# Designing a minibinder against a bacterial protein-tyrosine-phosphatase

The target was a protein-tyrosine-phosphatase from Pseudomonadota.

Target sequence: MFQDILFVCVGNICRSPMAEALLKQHLASAHVHINSAGIAALVGQAVYPEIQGIMDRDGIATGQHQARQLTAQMVRQADLILVMQSSQQSYIHNMESTARGKVHLLGKWQEIEIPDPYQKSEEYVEYVYKLINTSVKDWSSRLWLQEGKDK

Starting minibinder: MEEEARELLEKLGDDADRILLVVAQLVPENGGRPIPDEEIEAAAEEEGVDPENAVEAYRYRRSLQ

The predicted pose of the binder on its target:
């Protein structure tokens, strides 16, 4: 069972903190460590305001997120690394070649990449939010079988 | 800091991710000697992103060190 999950995007202010917060809410498990980082993080910055607004609207806690720079140590320590786009996957493979087997696209099960919502319309940002939420649920159902009749 | 980050993102526009990625690929994880503007501009041109914006992104990220 995977216990250390790392979401990665470029800036760590839009997509990866959104994915982090959504999985934390979905799993509600003290035994799974869920984090995010950025390939070129805007270190110390909070979640981008428009994204935070959506998270607040839907009651999804972001835990006072501060963007942080992805390091090789984070990559080595993670059990699973979920990236938004193939360019980010390539970056991590070049940074730490031993990680090739654990770096996957977040949108893998829908055969999609997660586009950057920055400076897009509110409708597009909502679309990206739904893609991420669906993708997080896809991964959760395949890795943490919390199957009951209700689920 | 927050204002400076916001101003950078506005300048970078729709290409912010691509520009930041180009800059990240030039800068070693532990930092290094300053990279000349010309080298940053050449990498940006090779990747098809705005060279002036790449230099600005590099300067911002370096200021975080």
């Amino acid at each position: 069972m995977f216990q250390d999950i790392l979401f990665v995007c470029v800036g760590n202010i839009c997509r990866s903190p959104m994915a982090e917060a959504l999985l934390k809410q979905h799993l509600a498990s003290a035994h799974v460590h869920i984090n995010s980082a950025g390939i070129a993080a805007l270190v110390g910055q909070a979640v981008y305001p428009e994204i935070q607004g959506i998270m607040d609207r839907d009651g999804i806690a972001t835990g006072q997120h501060q963007a942080r720079q992805l390091t090789a140590q984070m990559v080595r320590q993670a059990d699973l690394i979920l990236v938004m786009q193939s360019s980010q996957q390539s970056y991590i493979h070049n940074m730490e070649s031993t990680a090739r087997g654990k770096v996957h696209l977040l949108g893998k099960w829908q055969e999609i990449e997660i586009p950057d919502p920055y400076q897009k319309s509110e409708e597009y940002v909502e679309y990206v939010y739904k893609l991420i939420n669906t993708s997080v649920k896809d991964w959760s159902s395949r890795l943490w079988l919390q199957e009951g009749k209700d689920k | 800091m927050e204002e400076e980050a916001r101003e950078l993102l506005e300048k970078l526009g729709d290409d912010a991710d691509r520009i930041l990625l180009v800059v990240a690929q030039l800068v070693p994880e532990n930092g290094g000697r300053p990279i000349p503007d010309e080298e940053i501009e050449a990498a940006a041109e090779e990747e098809g992103v705005d060279p002036e914006n790449a230099v600005e992104a590099y300067r911002y990220r370096r200021s975080l060190q």

Every structure and binding effect described here was inferred by computation, and none was observed in an experiment.

## The binder's first two helices

The first candidate put valine in place of the binder's Glu2, and the predicted effect was negative. Glu2, in helix 1, had only grazed the target's Gln45, yet with valine the complex could not be modelled reliably. So faint a contact did not explain the loss, and the starting sequence remained the working design.

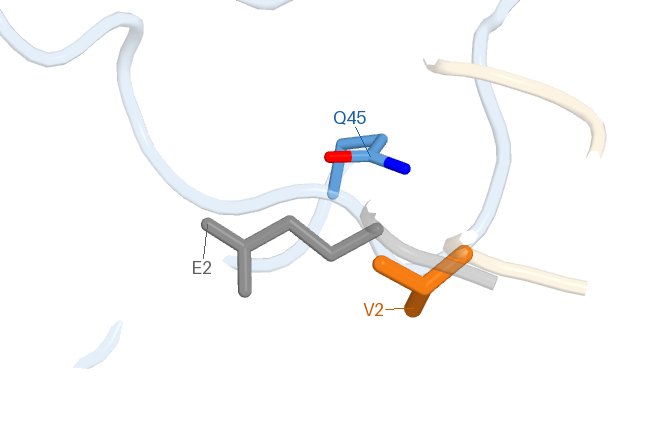
Valine in place of Glu2 near the target's Gln45, with the old side chain gray, the new one orange and target residues blue. Throughout, dashed lines are the polar contacts of just the one model drawn; the discussion ignores those that don't recur across predictions.

Isoleucine in place of the binder's Leu9 was predicted to weaken binding greatly. This helix 1 leucine had nestled against the target's Leu42, Tyr48 and Tyr118, with a backbone hydrogen bond to Tyr118. The candidate had no dependable binding mode. Isoleucine is just as hydrophobic but branches next to the backbone, so shape was the likely problem.

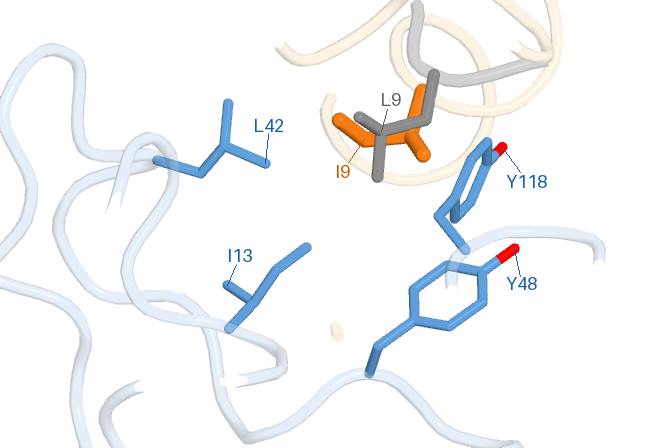
Isoleucine in place of Leu9, with the target's Ile13, Leu42, Tyr48 and Tyr118.

Valines in place of the binder's Ala16, Ala24 and Arg61, together with asparagine in place of Asp17, were predicted to be very harmful. In helix 2, Ala16 had touched the target's Tyr118, Ala24 its Ile39, Ala40 and Tyr91, and Asp17 had formed a salt bridge with its Arg15. Arg61, in helix 4, had hydrogen-bonded to the target's Gln69. Lost charges or crowding could have been responsible, but the candidate's placement was too uncertain to tell.

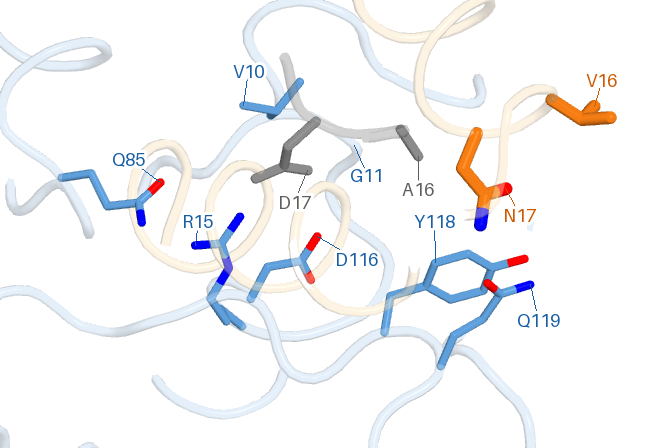
Asparagine in place of Asp17 and valine in place of Ala16, overlaid on the earlier pose near the target's Arg15, Asp116 and Tyr118.

With glutamate in place of the binder's Asp17 as the only mutation, the complex was predicted to be destabilized. Asp17 had lain against the target's Val10, paired with Arg15 but also close to the negatively charged Asp116. Glutamate kept the charge yet gave no trustworthy pose, suggesting that an extra methylene was hard to fit between those opposing charges.

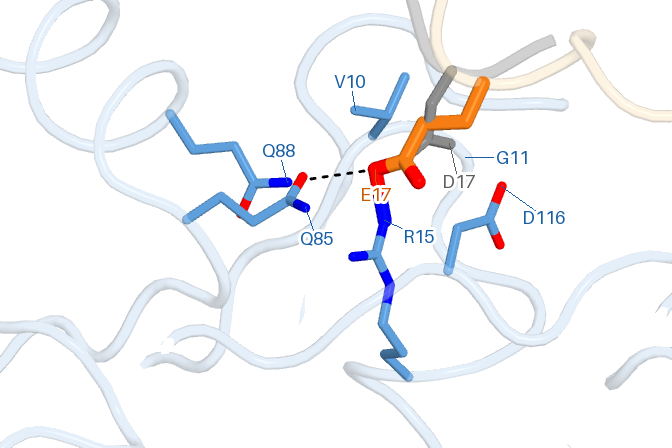
Glutamate in place of Asp17, with the target's Val10, Arg15 and Asp116.

Alanine in place of the binder's Leu20 had a strongly negative predicted effect. From the middle of helix 2, leucine had covered the target's Val10 and Ala40, and without it the binder found no convincing position. A methyl group was probably too small to bury that hydrophobic patch.

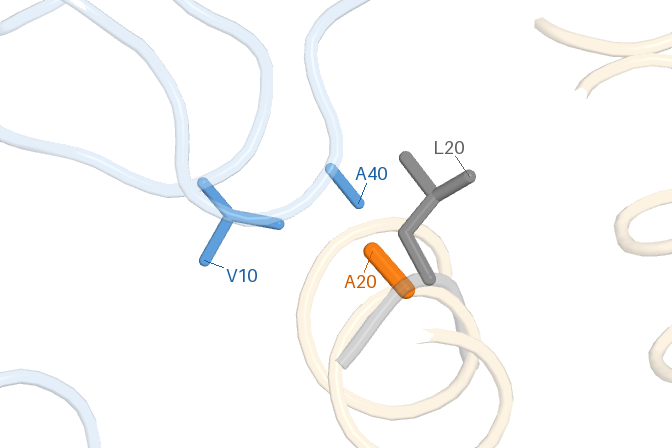
Alanine in place of Leu20, overlaid on the earlier pose beside the target's Val10 and Ala40.

## The Tyr91 helix and the Leu42 and Tyr118 loops

Glutamine in place of the binder's Pro28 was predicted to strengthen binding greatly. The proline, late in helix 2, had made no lasting contact. Glutamine lay against the target's Tyr91 and Asn94 and hydrogen-bonded to the Tyr91 backbone. That bond may have anchored the helix, and removing proline may also have made it more regular.

Contacts shifted elsewhere too. The binder's Ala5 reached the target's Leu42, and Leu9 reached its Ile13. The binder's Asp14 traded a salt bridge with the target's Lys120 for a backbone hydrogen bond to Gln119, while Glu10 lost its bond to the target's Tyr118 and Ala24 left its Ile39. This candidate became the working design.

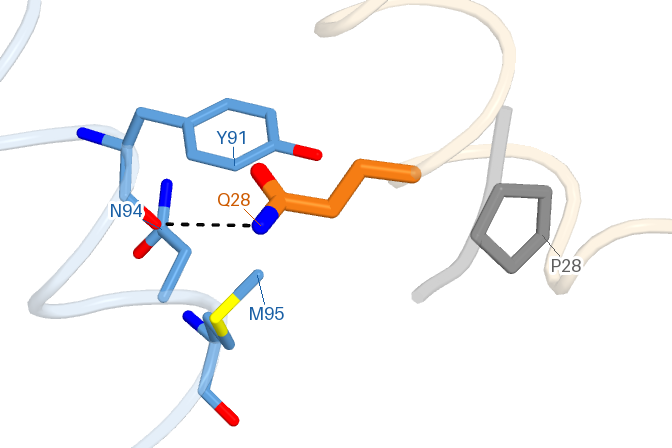
Glutamine in place of Pro28, with the old binder overlaid on the new pose beside the target's Tyr91, Asn94 and Met95.

Glutamate in place of the binder's Ala5 was predicted to destabilize the complex severely. The helix 1 alanine had sat against the target's Leu42 and Gln45, and no reliable arrangement emerged with glutamate. A longer, charged side chain probably suited this snug, partly hydrophobic spot poorly.

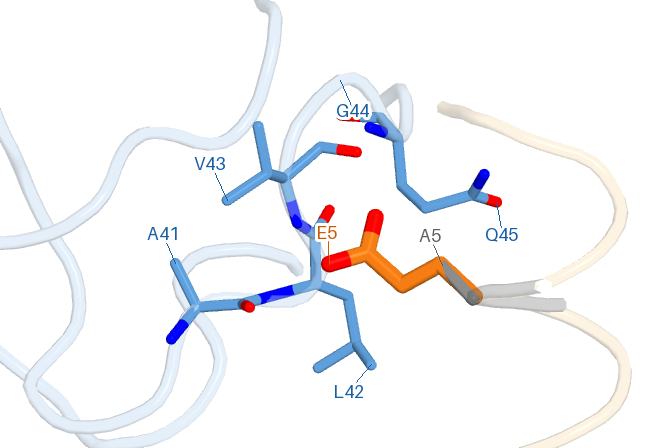
Glutamate in place of Ala5, overlaid on the earlier pose near the target's Leu42 and Gln45.

The next candidate carried arginines in place of the binder's Leu9 and Asp37, valine in place of Ile35 and alanine in place of Glu56. Its predicted effect was strongly negative. Arg9 kept leucine's contacts with the target's Ile13 and Tyr118, lost Tyr48, touched Leu42 and hydrogen-bonded to Gln45. The other positions had no persistent target contact before or after. Putting a charge among hydrophobic residues may have been costly, though the remote mutations could have disturbed the binder's fold.

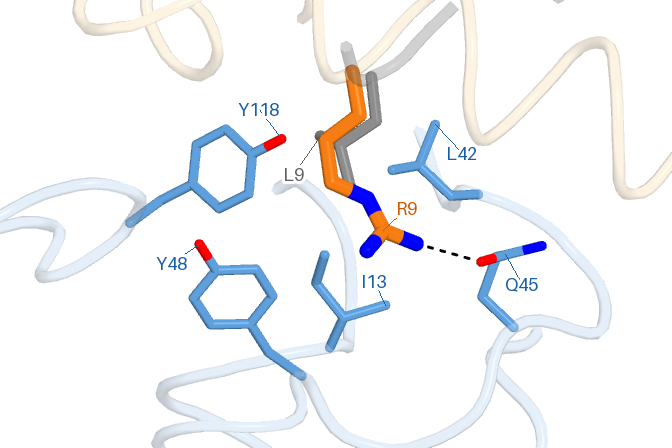
Arginine in place of Leu9, with the target's Ile13, Leu42, Gln45, Tyr48 and Tyr118.

Histidine in place of the binder's Arg6, leucine in place of Asp17, methionine in place of Gln28 and isoleucine in place of Tyr60 were together predicted to be very harmful. Arg6 had merely brushed the target's Gln45. The other replacements, however, removed the groups that had paired with the target's Arg15 and hydrogen-bonded to the backbones of its Tyr91 and Val43. The resulting pose was uncertain, and no single loss could be blamed.

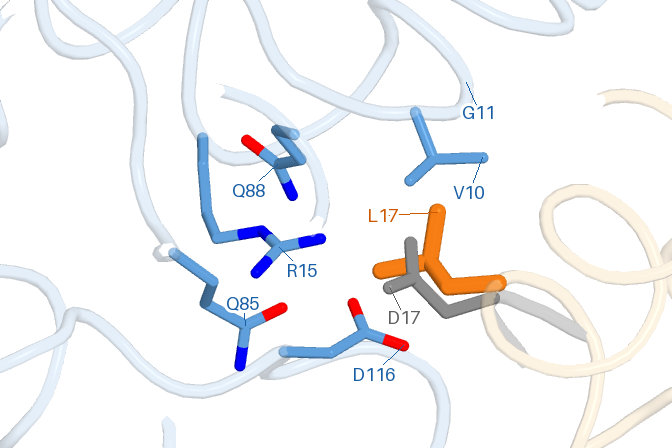
Leucine in place of Asp17, overlaid on the earlier pose near the target's Val10, Arg15 and Asp116.

Methionine in place of the binder's Leu9 was predicted to be harmless, though no improvement. It kept the contact and backbone bond with the target's Tyr118, and touched Leu42 instead of Ile13 and Tyr48. Elsewhere, the binder's Glu2 and Tyr60 lost hydrogen bonds, and Gln28 left the target's Asn94. A flexible hydrophobic chain seemed an adequate substitute, but the working design stayed as it was.

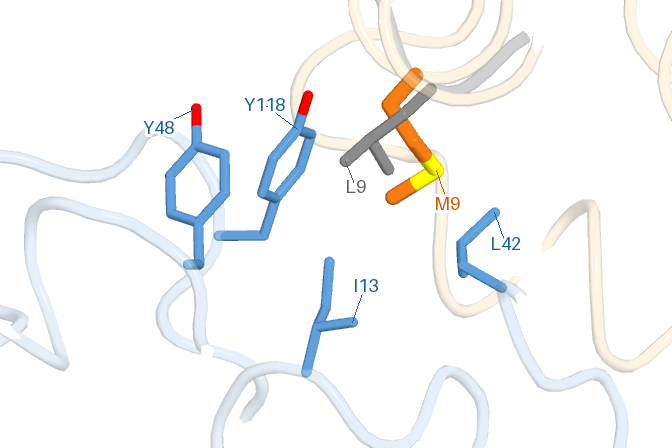
Methionine in place of Leu9, with the target's Ile13, Leu42, Tyr48 and Tyr118.

Methionines in place of the binder's Leu9 and Leu21, with glycine in place of Asp14 and leucine in place of Ala16, were predicted to strengthen binding. Met9 touched the target's Ile13, Leu42, Gln45 and Tyr118. Gly14, in the loop before helix 2, preserved the backbone bond to the target's Gln119, and Leu16 stayed against its Tyr118. Whereas Leu21 had met only the target's Ile39, Met21 also reached Val10, Ser87, Gln88 and Tyr91. The binder's Leu20 gained the target's Leu42, while Gln28 lost its Asn94.

Met21's wider reach was a plausible source of the gain, especially as Met9 alone had been neutral, but it was never isolated. All four mutations entered the working design.

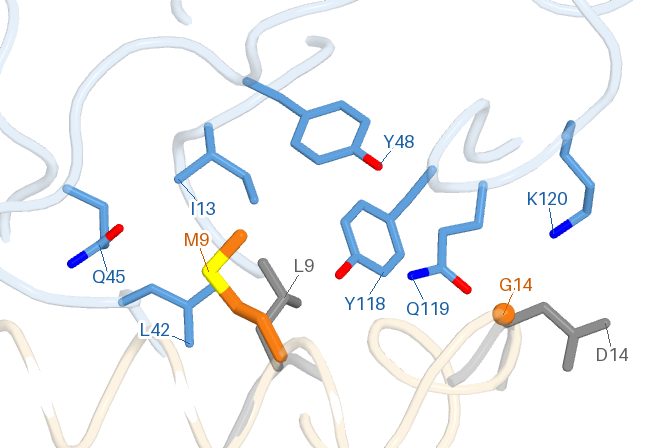
Methionine in place of Leu9 and glycine in place of Asp14, with the target's Leu42, Tyr118, Gln119 and Lys120.

## The edges near Gln45 and Ser87

Valine in place of the binder's Glu2, now tried on this working design, had a neutral predicted effect and was not kept. Both residues lay against the target's Gly44 and bonded to Gln45 through the backbone, which asks little of a side chain. The same mutation had been unfavorable in the starting design, so its effect apparently depended on the surrounding interface.

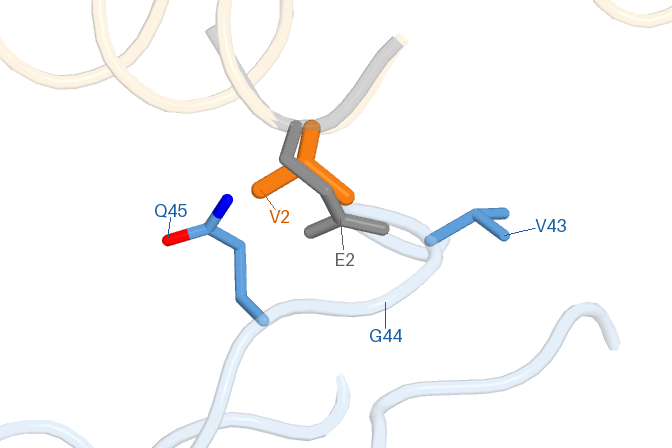
Valine in place of Glu2, with the target's Val43, Gly44 and Gln45.

Asparagine in place of the binder's Gln25 was predicted to leave binding about the same. The helix 2 glutamine had skimmed the target's Ser87 and Tyr91, and the shorter amide skimmed only Tyr91. The binder's Leu20 lost the target's Leu42, and Met21 lost its Gln88 and Tyr91, so those particular contacts seemed dispensable. Gln25 stayed.

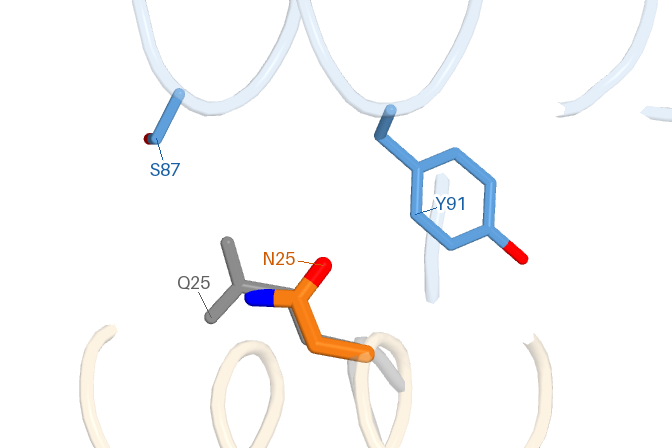
Asparagine in place of Gln25, with the target's Ser87 and Tyr91.

Glutamate in place of the binder's Gln25 was predicted to be harmless and was not adopted either. It made the same glancing contacts with the target's Ser87 and Tyr91. The position was probably exposed enough for water to accommodate a charge.

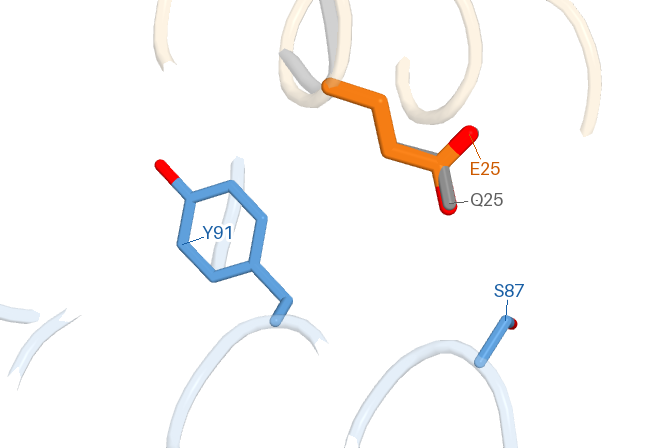
Glutamate in place of Gln25, with the target's Ser87 and Tyr91.

## The hydrophobic face and its borders

Another candidate combined proline in place of the binder's Glu2, glutamine in place of Met9, asparagine in place of Ala24 and isoleucine in place of Leu64. It was predicted to weaken binding sharply. Met9 had occupied the site between the target's Leu42 and Tyr118, while Ala24 had touched its Tyr91 and Leu64 its Val43. No credible pose remained. Polar amides at hydrophobic contacts were possible causes, as was proline beside the backbone bond to the target's Gln45.

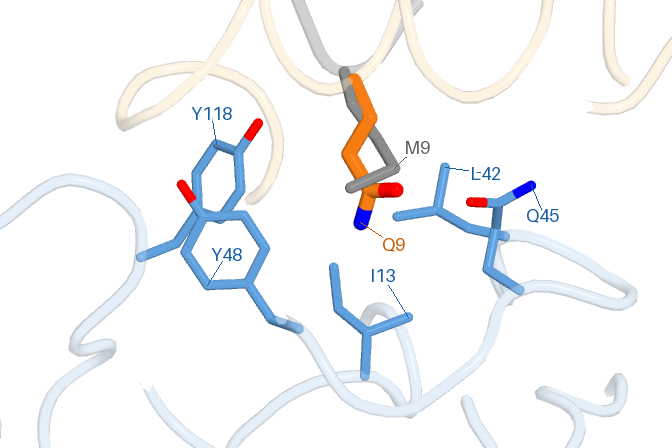
Glutamine in place of Met9, overlaid on the earlier pose among the target's Ile13, Leu42 and Tyr118.

For isoleucine in place of the binder's Leu16, the predicted effect was neutral. It retained the target's Tyr118 and added Leu42, while the binder's Tyr60 gained a hydrogen bond to the backbone of the target's Ala41. Branching seemed acceptable here, but the extra contacts brought no clear benefit, and Leu16 was retained.

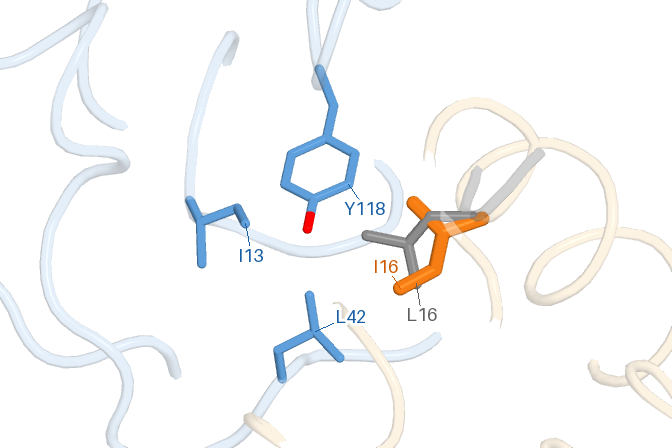
Isoleucine in place of Leu16, with the target's Ile13, Leu42 and Tyr118.

Phenylalanines in place of the binder's Met1 and Tyr60, histidine in place of Arg6 and tyrosine in place of Gln28 were predicted to destabilize the complex greatly. Positions 1 and 6 were at most marginal contacts. Tyr28 spread over the target's Tyr91, Asn94 and Met95, with a hydrogen bond to the backbone of Asn94 instead of Tyr91. Phe60 still touched the target's Leu42 but lacked the hydroxyl that had bonded to Val43. The binder's Arg61 also lost a hydrogen bond to the target's Tyr91, and Ala5 and Met21 each lost contact area. The broken bonds may have outweighed the broader aromatic contact, although the mutations were not tested separately.

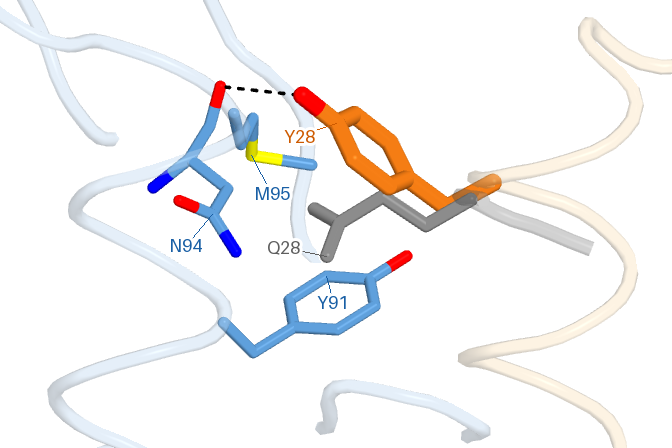
Tyrosine in place of Gln28, with the target's Tyr91, Asn94 and Met95.

Histidine in place of the binder's Gly13, phenylalanine in place of Leu16, aspartate in place of Leu20 and leucine in place of Met21 had a strongly negative predicted effect. Gly13 and Leu16 had been next to the target's Tyr118, where rings might have crowded the interface, and leucine at 21 had earlier reached less far than methionine. With no dependable pose the cause stayed open, but aspartate was a strong suspect, since Leu20 had covered the target's hydrophobic Val10, Ala40 and Leu42.

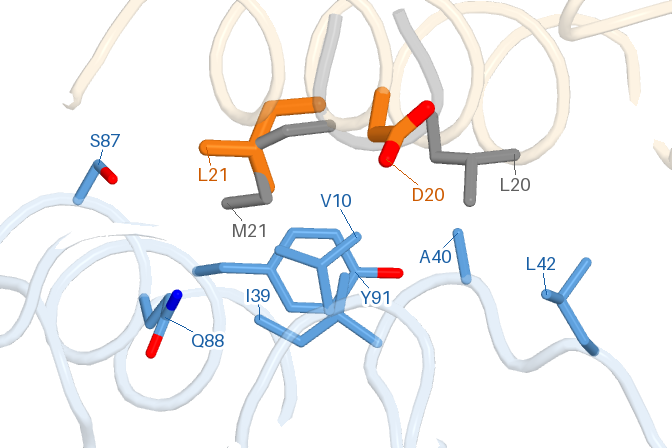
Leucine in place of Met21 and aspartate in place of Leu20, with the target's Val10, Ile39, Ala40, Leu42 and Tyr91.

## What this target wants from a binder

The best design carried methionines in place of Leu9 and Leu21, glycine in place of Asp14, leucine in place of Ala16 and glutamine in place of Pro28. Its interface was modelled with confidence, and it was predicted to bind far more strongly than the starting design.

Final sequence: MEEEARELMEKLGGDLDRILMVVAQLVQENGGRPIPDEEIEAAAEEEGVDPENAVEAYRYRRSLQ

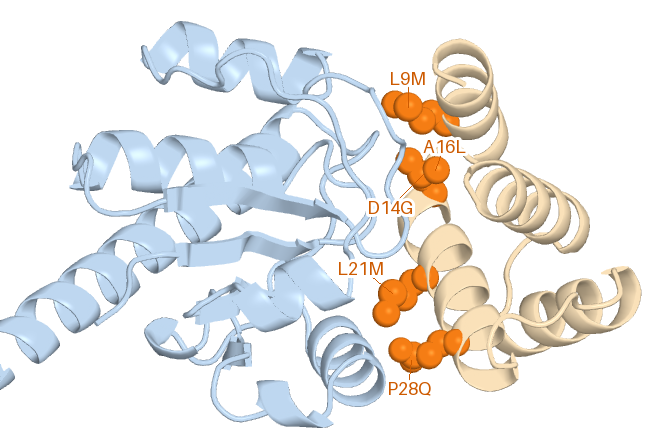
The final complex, with the target pale blue, the binder pale orange and side chains that differ from the start as orange spheres.

The predictions favored a hydrophobic center on the binder: leucine or methionine at 9 against the target's Tyr118 and Leu42, leucine or isoleucine at 16, and leucine at 20 over the target's Val10 and Ala40. Methionine at 21 reached toward the target's Tyr91, though it helped only as part of a group.

Around that center, they favored well-placed polar groups. The binder's Asp17 paired with the target's Arg15, and Gln28, the clearest single gain, bonded to the backbone of its Tyr91. The binder's Tyr60 and Arg61 added hydrogen bonds to the target's Val43, Ile39 and Tyr91, but were never mutated alone. Binder position 25 tolerated other polar residues, and position 2 accepted valine only in the improved design.

The predictions argued against isoleucine at binder position 9, glutamate at 5 or 17, and alanine at 20. Less certainly, because other mutations came with them, they disfavored polar or charged side chains at 9 and 20.